Interface variants of a nanobody designed against a Nocardia anti-sigma factor antagonist

The target is an anti-sigma factor antagonist from Nocardia, possibly a single domain of the protein.

Target sequence: MSGERVSPLLRTEQRTEGSAVVVTVAGEVDMNSAPELQSALDRALQGEPTAVVLDMTEVGFLGSAGLSVLLATSQSTATGGLRVVASPAVRRPIEVTALDALLPLFPTVADALAAPEQTTSA

Starting nanobody (VHH), numbered sequentially rather than by an antibody scheme: QVQLQESGGGLVQAGGSLRLSCAASGYNSSDFLMGWYRQAPGKEREFVAAILMDRMLNYADSVKGRFTISRDNAKNTVYLQMNSLKPEDTAVYYCAAIDASSRDHEEYWGQGTQVTVSS

Co-folded model of the target and the binder:
């Protein structure tokens, strides 16, 4: 008997890259799956990384619940602390509402990791 | 059928004010993302302001402090209060609504309303 797993609507993985954490997300972010996205981001932030890079390139849908998670997370971190790499399905709602001013969008994970760290000149 | 009806455009002197309205019909959910865009002659359409749900307000840098977006849920209407208008604000202003609850993220656009700011 082979065990068939019930695939989650949303899959997340994370890894450390230097002082940053990369959170990779695949699937769809709606009202049912948004809590899983929130949990993943909360875990990534526990170590107080210099940045969390959220790789959403494999996300096929981002609804208002998912947008709310991203915005709440961005507001709870220092400027430049949440960096998003978006699929077209993620980019479209963010750009139409100009939330990209609050949610920095990067073309690739490499670009997001290479962005300057939070300044120390406070 | 979502339909957007814009009003409030017109000719105004620099330093003056206008209030644009965007009434939505067939719209019955807070899951719609509402926004304003503008297009000046010879320019690409640019973002002006947006409201997500009841609380997330965002503005283009060029209008921060001068423009205010708001929503009256009882009337399904979104407003853009434009103060301290400048000639560079001259454009056709478009209301847009996006159904964030649908997989297709359907977009609905008004016909546009002309705002002309004379010096």
């Amino acid at each position: 008997m082979s065990g068939e797993r019930v695939s989650p609507l949303l899959r997340t993985e994370q890894r450390t890259e230097g002082s940053a954490v990369v959170v990779t997300v695949a699937g769809e972010v709606d009202m049912n799956s948004a809590p899983e996205l929130q949990s993943a981001l909360d875990r990534a932030l526990q170590g107080e990384p210099t940045a969390v890079v959220l790789d959403m390139t494999e996300v096929g849908f981002l609804g208002s619940a998912g947008l709310s998670v991203l915005l709440a997370t961005s507001q709870s971190t220092a400027t430049g602390g949440l960096r998003v790499v978006a699929s077209p399905a993620v980019r479209r709602p963010i750009e139409v509402t100009a939330l990209d001013a609050l949610l920095p969008l990067f073309p690739t994970v490499a670009d997001a990791l290479a962005a300057p760290e939070q300044t120390t000149s406070a | 059928q979502v339909q957007l009806q814009e009003s409030g455009g017109g000719l105004v002197q620099a330093g003056g004010s206008l209030r644009l309205s965007c009434a939505a019909s067939g719209y019955n959910s807070s899951d719609f993302l509402m926004g304003w865009y503008r297009q000046a002659p010879g320019k690409e359409r640019e973002f002006v302001a947006a409201i997500l749900m009841d609380r997330m307000l965002n503005y283009a840098d060029s209008v921060k402090g001068r423009f205010t977006i708001s929503r009256d849920n009882a009337k399904n209407t979104v407003y853009l209060q434009m103060n301290s208008l400048k000639p560079e604000d001259t454009a056709v202003y478009y209301c847009a609504a996006i159904d964030a609850s649908s997989r297709d993220h359907e977009e609905y656009w008004g016909q546009g309303t002309q705002v002309t700011v004379s010096s």

All structures and changes in binding described here are computational predictions, and none has been checked by experiment.

The first mutant carries D31E in CDR1 of the binder, where the aspartate only grazes target S64. Predicted affinity is essentially unchanged. The glutamate keeps the charge and adds a methylene group, but it makes no more of the contact with S64. The starting design remains the baseline, the best design so far and the one on which the next mutant is built.

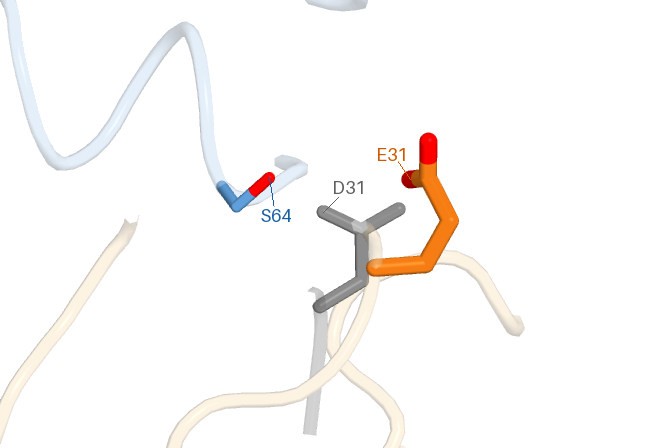
D31E beside target S64, with the old side chain in gray, the new one in orange and the target in blue. In every panel, a dashed line is a polar contact in that particular model; the text goes by what most predictions agree on, which may be fewer bonds.

L33N replaces a CDR1 leucine that rests against target T97. The modelled interface deteriorates, and the swap is not kept. The mutant cannot be placed on the target reliably, so its contacts are unknown. A plausible reading is that the polar amide is a poor substitute for a nonpolar side chain next to the threonine.

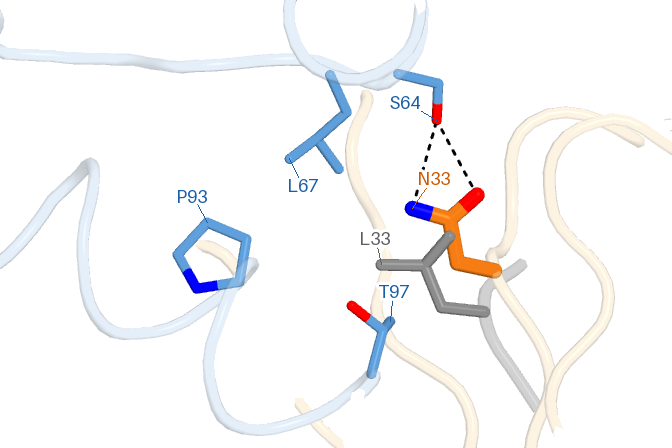
L33N, shown with target S64, L67, P93 and T97.

In CDR3, A100L alters an alanine that lies just within reach of target F61, G63 and S64. Predicted affinity increases. The leucine packs against target G63, S64 and P93, which suggests that it fills space the alanine methyl leaves open. Glycine and proline both offer surfaces on which an aliphatic side chain can settle. A100L enters the baseline.

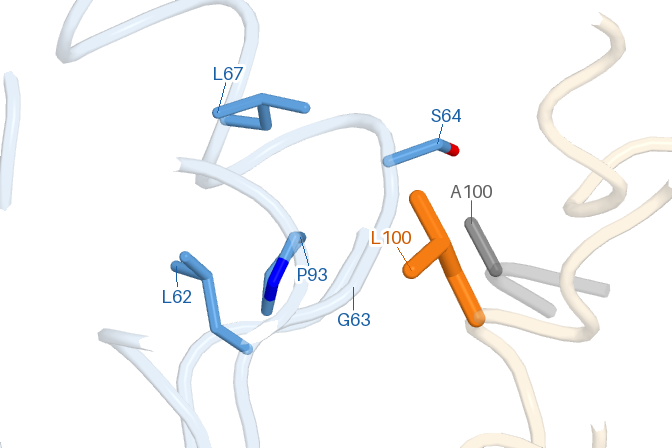
A100L among target L62, G63, S64, L67 and P93.

N58F changes a CDR2 asparagine that hydrogen bonds to the backbone of target T97 and A98 and touches target L99. The modelled interface improves greatly. The phenylalanine cannot make those hydrogen bonds and instead lies against the helical target residues L71 and Q75. Contacts also shift elsewhere: binder L33 gains target L99, binder F47 gains target L102 and binder M53 gains target A65, while binder L100 loses target G63 and P93. Covering the helix with an aromatic ring, together with this reseating of the binder, appears to outweigh the lost polar bonds. N58F is carried forward with A100L.

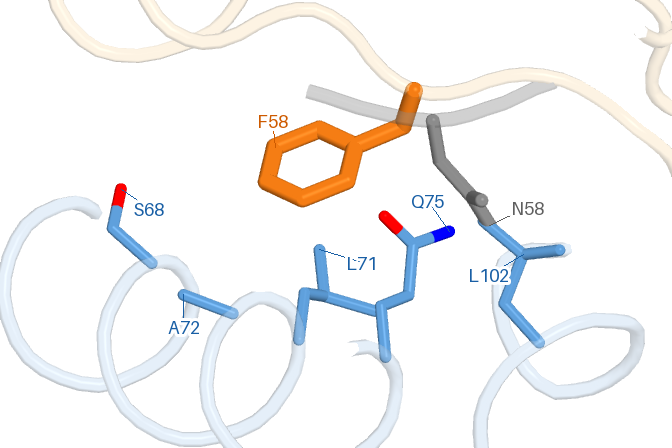
N58F with target S68, L71, A72, Q75 and L102, the old binder superimposed on the new pose.

The I98L mutant exchanges one isomer for another in CDR3, where the isoleucine sits against target V96 and T97. Predicted affinity decreases sharply. The leucine still touches both residues and reaches target P93 as well, but binder L33 loses target L99 and binder M53 loses target A65. Moving the side-chain branch from the beta to the gamma carbon may disturb how the neighbouring loops sit, although the local contacts do not account for so large an effect. The baseline keeps I98.

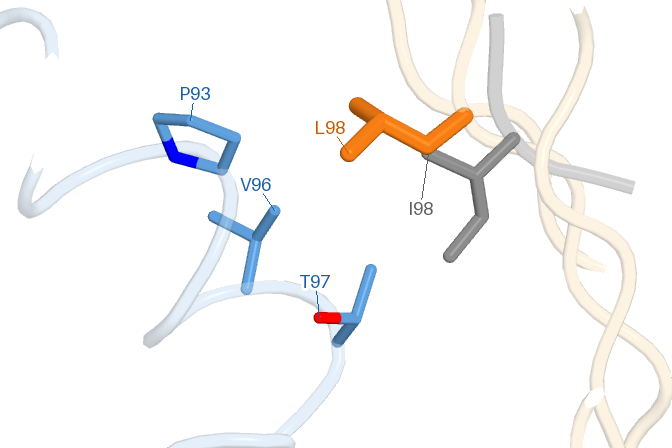
I98L next to target P93, V96 and T97.

H105Y acts on a CDR3 histidine that, in the current baseline, contacts target R92, P93 and V96. By the score, the mutant is about level with the baseline. The tyrosine preserves these contacts and adds a hydrogen bond to the backbone of target L62. That bond may only repay the cost of taking its partners out of water. The swap is not adopted.

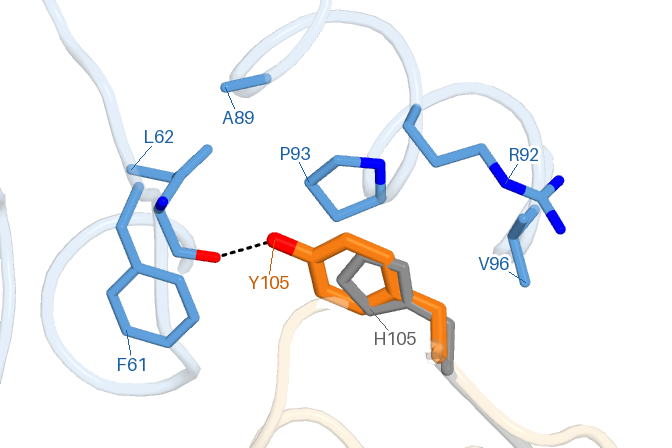
H105Y, shown with target F61, L62, A89, R92, P93 and V96.

I98S puts a small polar residue in place of the binder isoleucine that meets target V96 and T97. This mutant is far inferior by the score and is set aside. The serine loses V96 and retains only a marginal contact with T97, so lost nonpolar packing is the likely cause. Since leucine also fares badly here, the position seems to depend on the shape of isoleucine as well as its hydrophobicity.

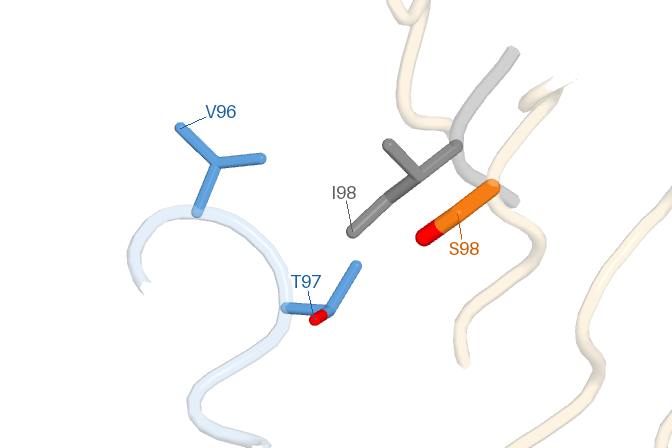
I98S beside target V96 and T97.

In CDR2, L52Y replaces a leucine that lies along target S64, L67 and S68. The modelled interface deteriorates markedly. The tyrosine keeps the serines but no longer touches L67, and the adjacent binder M53 comes away from target S64 and A65. The phenolic side chain may be too long, or too polar at its tip, to settle against this part of the helix. The baseline is unchanged.

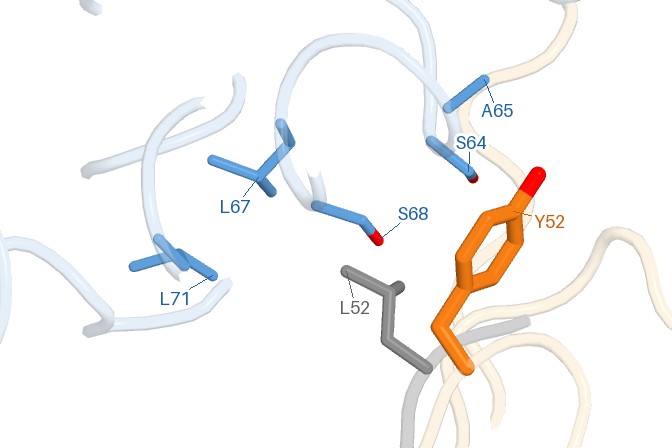
L52Y with target S64, A65, L67, S68 and L71.

D104G removes the side chain of a CDR3 aspartate whose backbone hydrogen bonds to target R92. Predicted affinity stays about the same. The glycine has only a glancing contact with R92, which implies that neither the carboxylate nor that hydrogen bond contributes much on balance. The aspartate is retained.

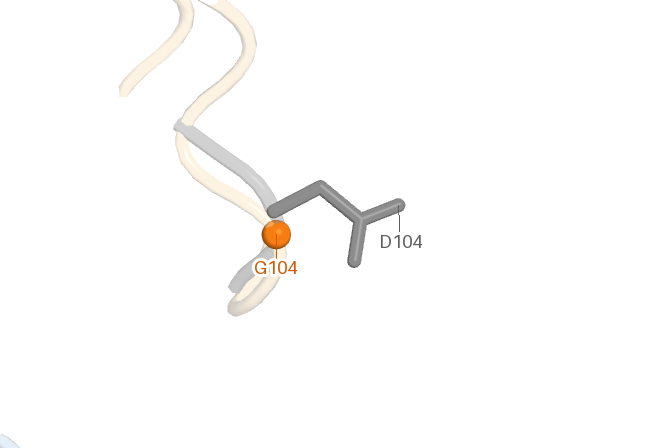
D104G, with no target residue near enough to be drawn.

L57V shortens a CDR2 leucine that only brushes target Q75. The modelled interface is much as before. The valine brushes Q75 in the same way, as might be expected of a side chain at the margin of the site, and the swap is not carried forward.

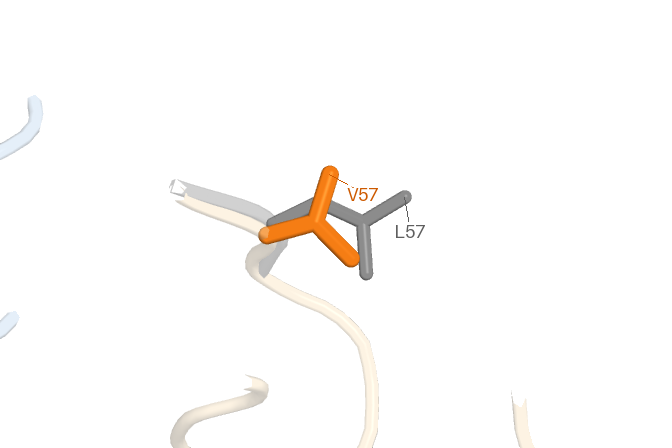
L57V, with no target residue close enough to appear.

Y59N alters a nearby CDR2 tyrosine in faint contact with target Q75 and L102. The mutant and the baseline are comparable by the score. The asparagine keeps only the faint contact with L102, so the ring appears to add little to the interface. The baseline stays as it is.

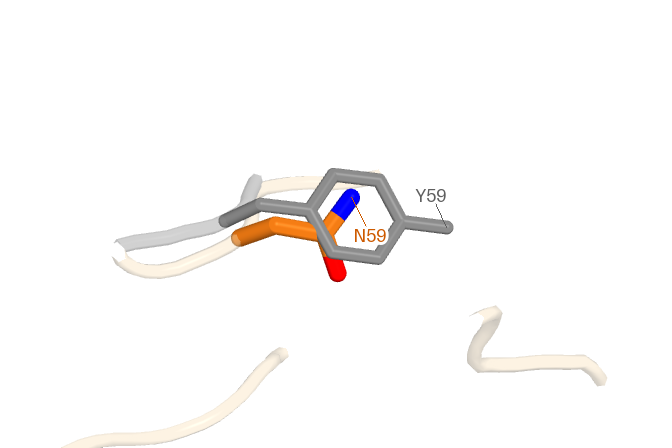
Y59N, with no target residue within drawing range.

L52F+M53P+H105N combines three swaps. In the baseline, binder L52 contacts target S64, L67 and S68, binder M53 contacts target M31, S64 and A65, and binder H105 contacts target R92, P93 and V96. Predicted affinity increases, and all three swaps join the baseline. F52 keeps the partners of the leucine and extends to target L71 and L99, P53 touches only target S64, and N105 meets the same residues as the histidine. Elsewhere, binder D54 gains a hydrogen bond to target S68, binder F58 reaches target A72 and binder L100 reaches target T97, while binder L33 loses target L99.

One interpretation is that phenylalanine, lacking the hydroxyl of tyrosine, can lie among the target leucines, while proline restrains CDR2 in a suitable conformation. None of these swaps is tested alone, however, so the gain belongs to the combination, and the contrast with L52Y is only suggestive.

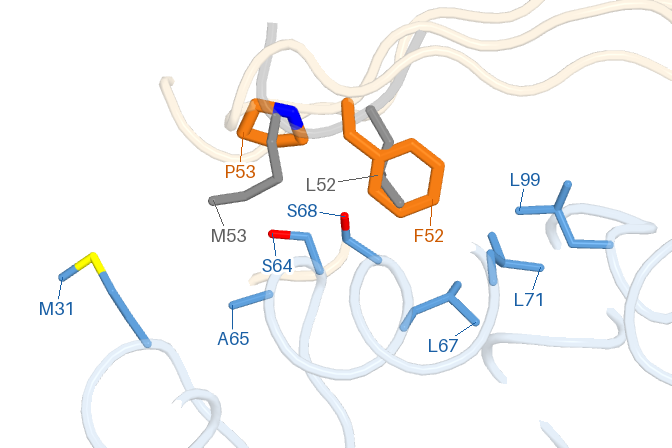
L52F+M53P, shown with target M31, S64, A65, L67, S68, L71 and L99.

R103D reverses the charge of a CDR3 arginine that forms a salt bridge with target E28, hydrogen bonds to the backbone of target G60 and leans on target F61. There is no appreciable change in predicted affinity. The aspartate loses both polar interactions and merely skirts target F61 and R92. The contacts do not explain this tolerance, though salt bridges exposed to water often yield little net energy. The arginine stays.

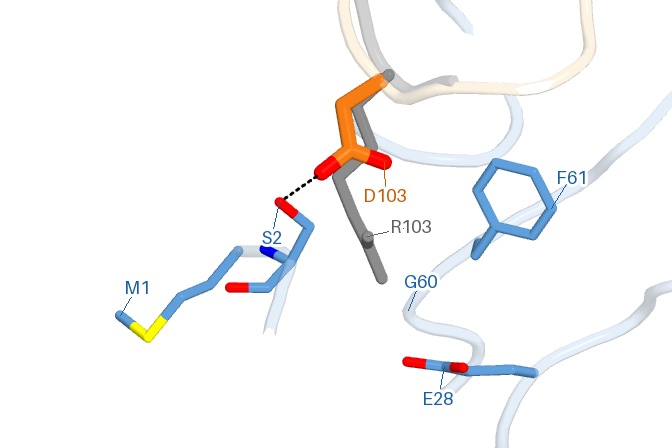
R103D with target M1, S2, E28, G60 and F61.

D104E lengthens the binder aspartate whose backbone bonds to target R92. The modelled interface is neither better nor worse to any clear degree. The glutamate makes the same backbone hydrogen bond, and together with D104G this suggests that the side chain matters little here. The swap is not kept.

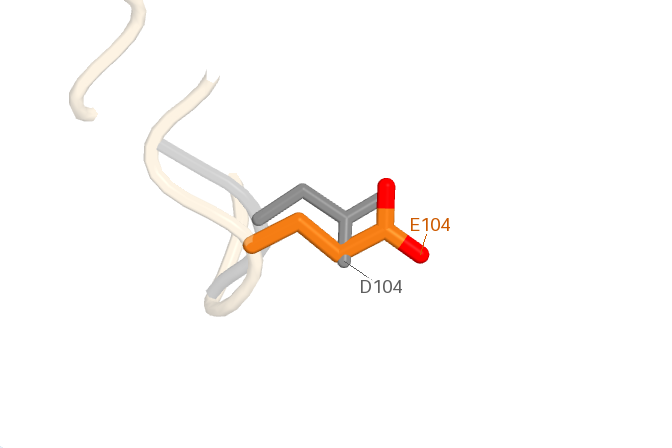
D104E, with no target residue near enough to be shown.

Y59F removes the hydroxyl from the binder tyrosine, which now makes only a passing contact with target L102. The mutant roughly ties with the baseline by the score and does not replace it. The phenylalanine touches L102 just as lightly, in keeping with the peripheral role inferred from Y59N.

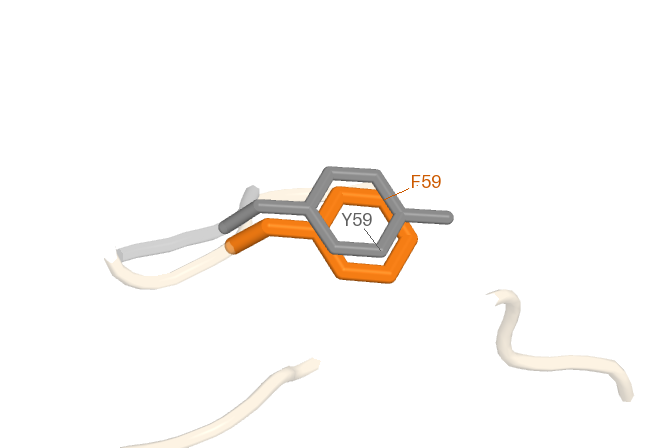
Y59F, with no target residue close enough to be included.

P53E introduces an acidic residue at the CDR2 proline that sits against target S64. Predicted affinity decreases. The glutamate finds no stable partner on the target, binder F58 loses target S68, and binder L100 loses target T97. Methionine and proline both pack at this position, so a charged side chain may prefer the solvent, and losing the proline ring may also loosen the loop. P53 remains in the baseline.

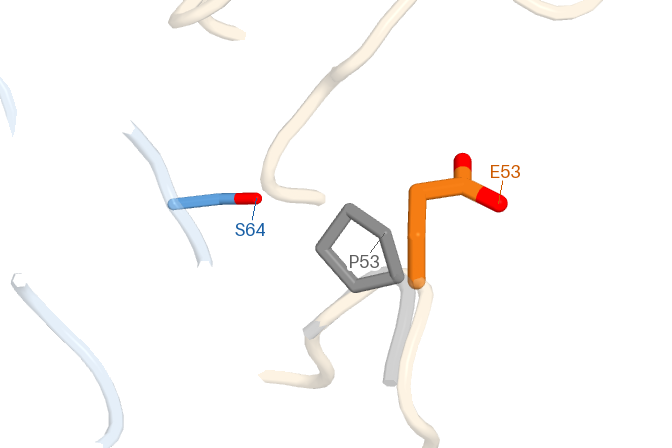
P53E beside target S64.

L33F enlarges the CDR1 leucine that contacts target T97. Predicted affinity holds about steady, and the leucine is kept. The phenylalanine maintains the T97 contact and also reaches target L99, without evident benefit. Read alongside L33N, this suggests that the position needs a nonpolar side chain but allows some latitude in size.

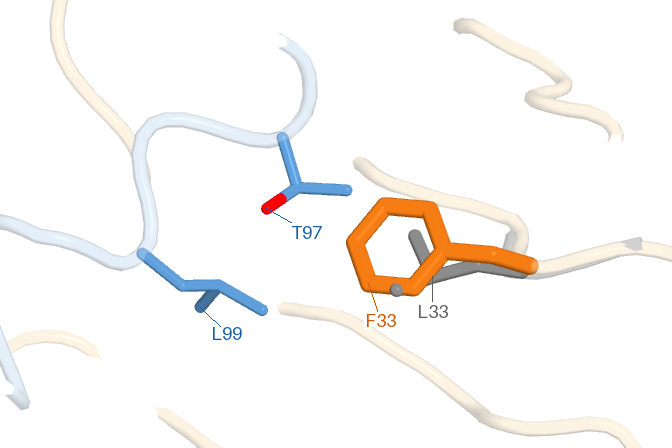
L33F next to target T97 and L99.

M56Y+F58D+E107F spans CDR2 and CDR3. In the baseline, binder M56 lightly touches target S68 and A72, binder F58 covers target S68, L71, A72 and Q75, and binder E107 rests on target V96. The mutant is greatly inferior by the score, and none of its swaps is retained. Its position on the target is too uncertain for contacts to be assigned. Given the result of N58F, exchanging the ring at binder position 58 for a carboxylate is a likely contributor, but its effect cannot be separated from those of the other two swaps.

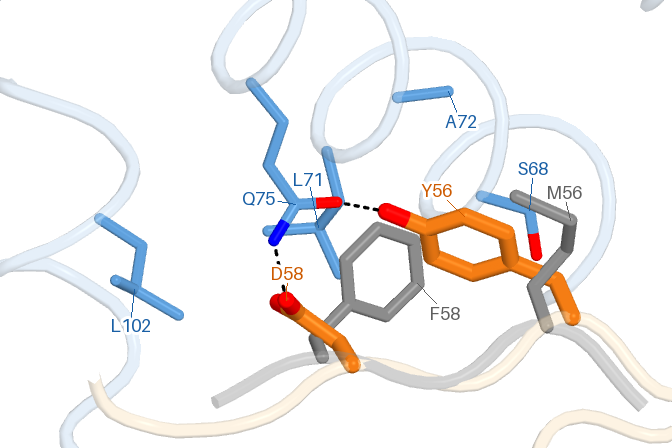
M56Y+F58D, shown with target S68, L71, A72, Q75 and L102.

The best design of the series carries L52F+M53P+N58F+A100L+H105N. It is far superior to the starting nanobody by the score, and its interface is predicted with confidence.

Final sequence: QVQLQESGGGLVQAGGSLRLSCAASGYNSSDFLMGWYRQAPGKEREFVAAIFPDRMLFYADSVKGRFTISRDNAKNTVYLQMNSLKPEDTAVYYCAAIDLSSRDNEEYWGQGTQVTVSS

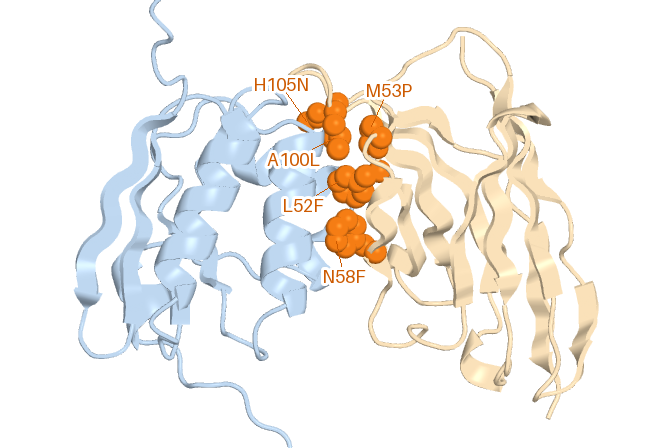
The whole final complex, with the target in pale blue, the binder in pale orange and the side chains that differ from the start as orange spheres.

Against this target, the predictions favor closely fitted nonpolar side chains over two largely helical stretches, S64 to Q75 and R92 to L102. On the first, they favor phenylalanine at binder position 58, lying over target L71 and Q75, which is the single swap with the largest predicted gain. Phenylalanine at binder position 52, against target L67, L71 and L99, and proline at position 53 are supported as a set with N105, and are accompanied by a hydrogen bond from binder D54 to target S68. On the second stretch, the predictions favor isoleucine at binder position 98 against target V96 and T97, leucine or phenylalanine at position 33 against T97, and leucine at position 100, which bridges target P93 and T97 to S64. Binder framework residues Y37 and F47 also contact this stretch, but they are not varied.

The changes to avoid, by the same predictions, are asparagine at binder position 33, tyrosine at 52, glutamate at 53, and either serine or the seemingly conservative leucine at 98. Aspartate at 58 is suspect, although it is seen only in combination. The single swaps tried at binder positions 31, 57, 59, 103, 104 and 105 make little difference, even where they add a hydrogen bond or remove a salt bridge. Predicted affinity therefore appears to depend more on the shape and hydrophobicity of the central side chains than on polar contacts around them.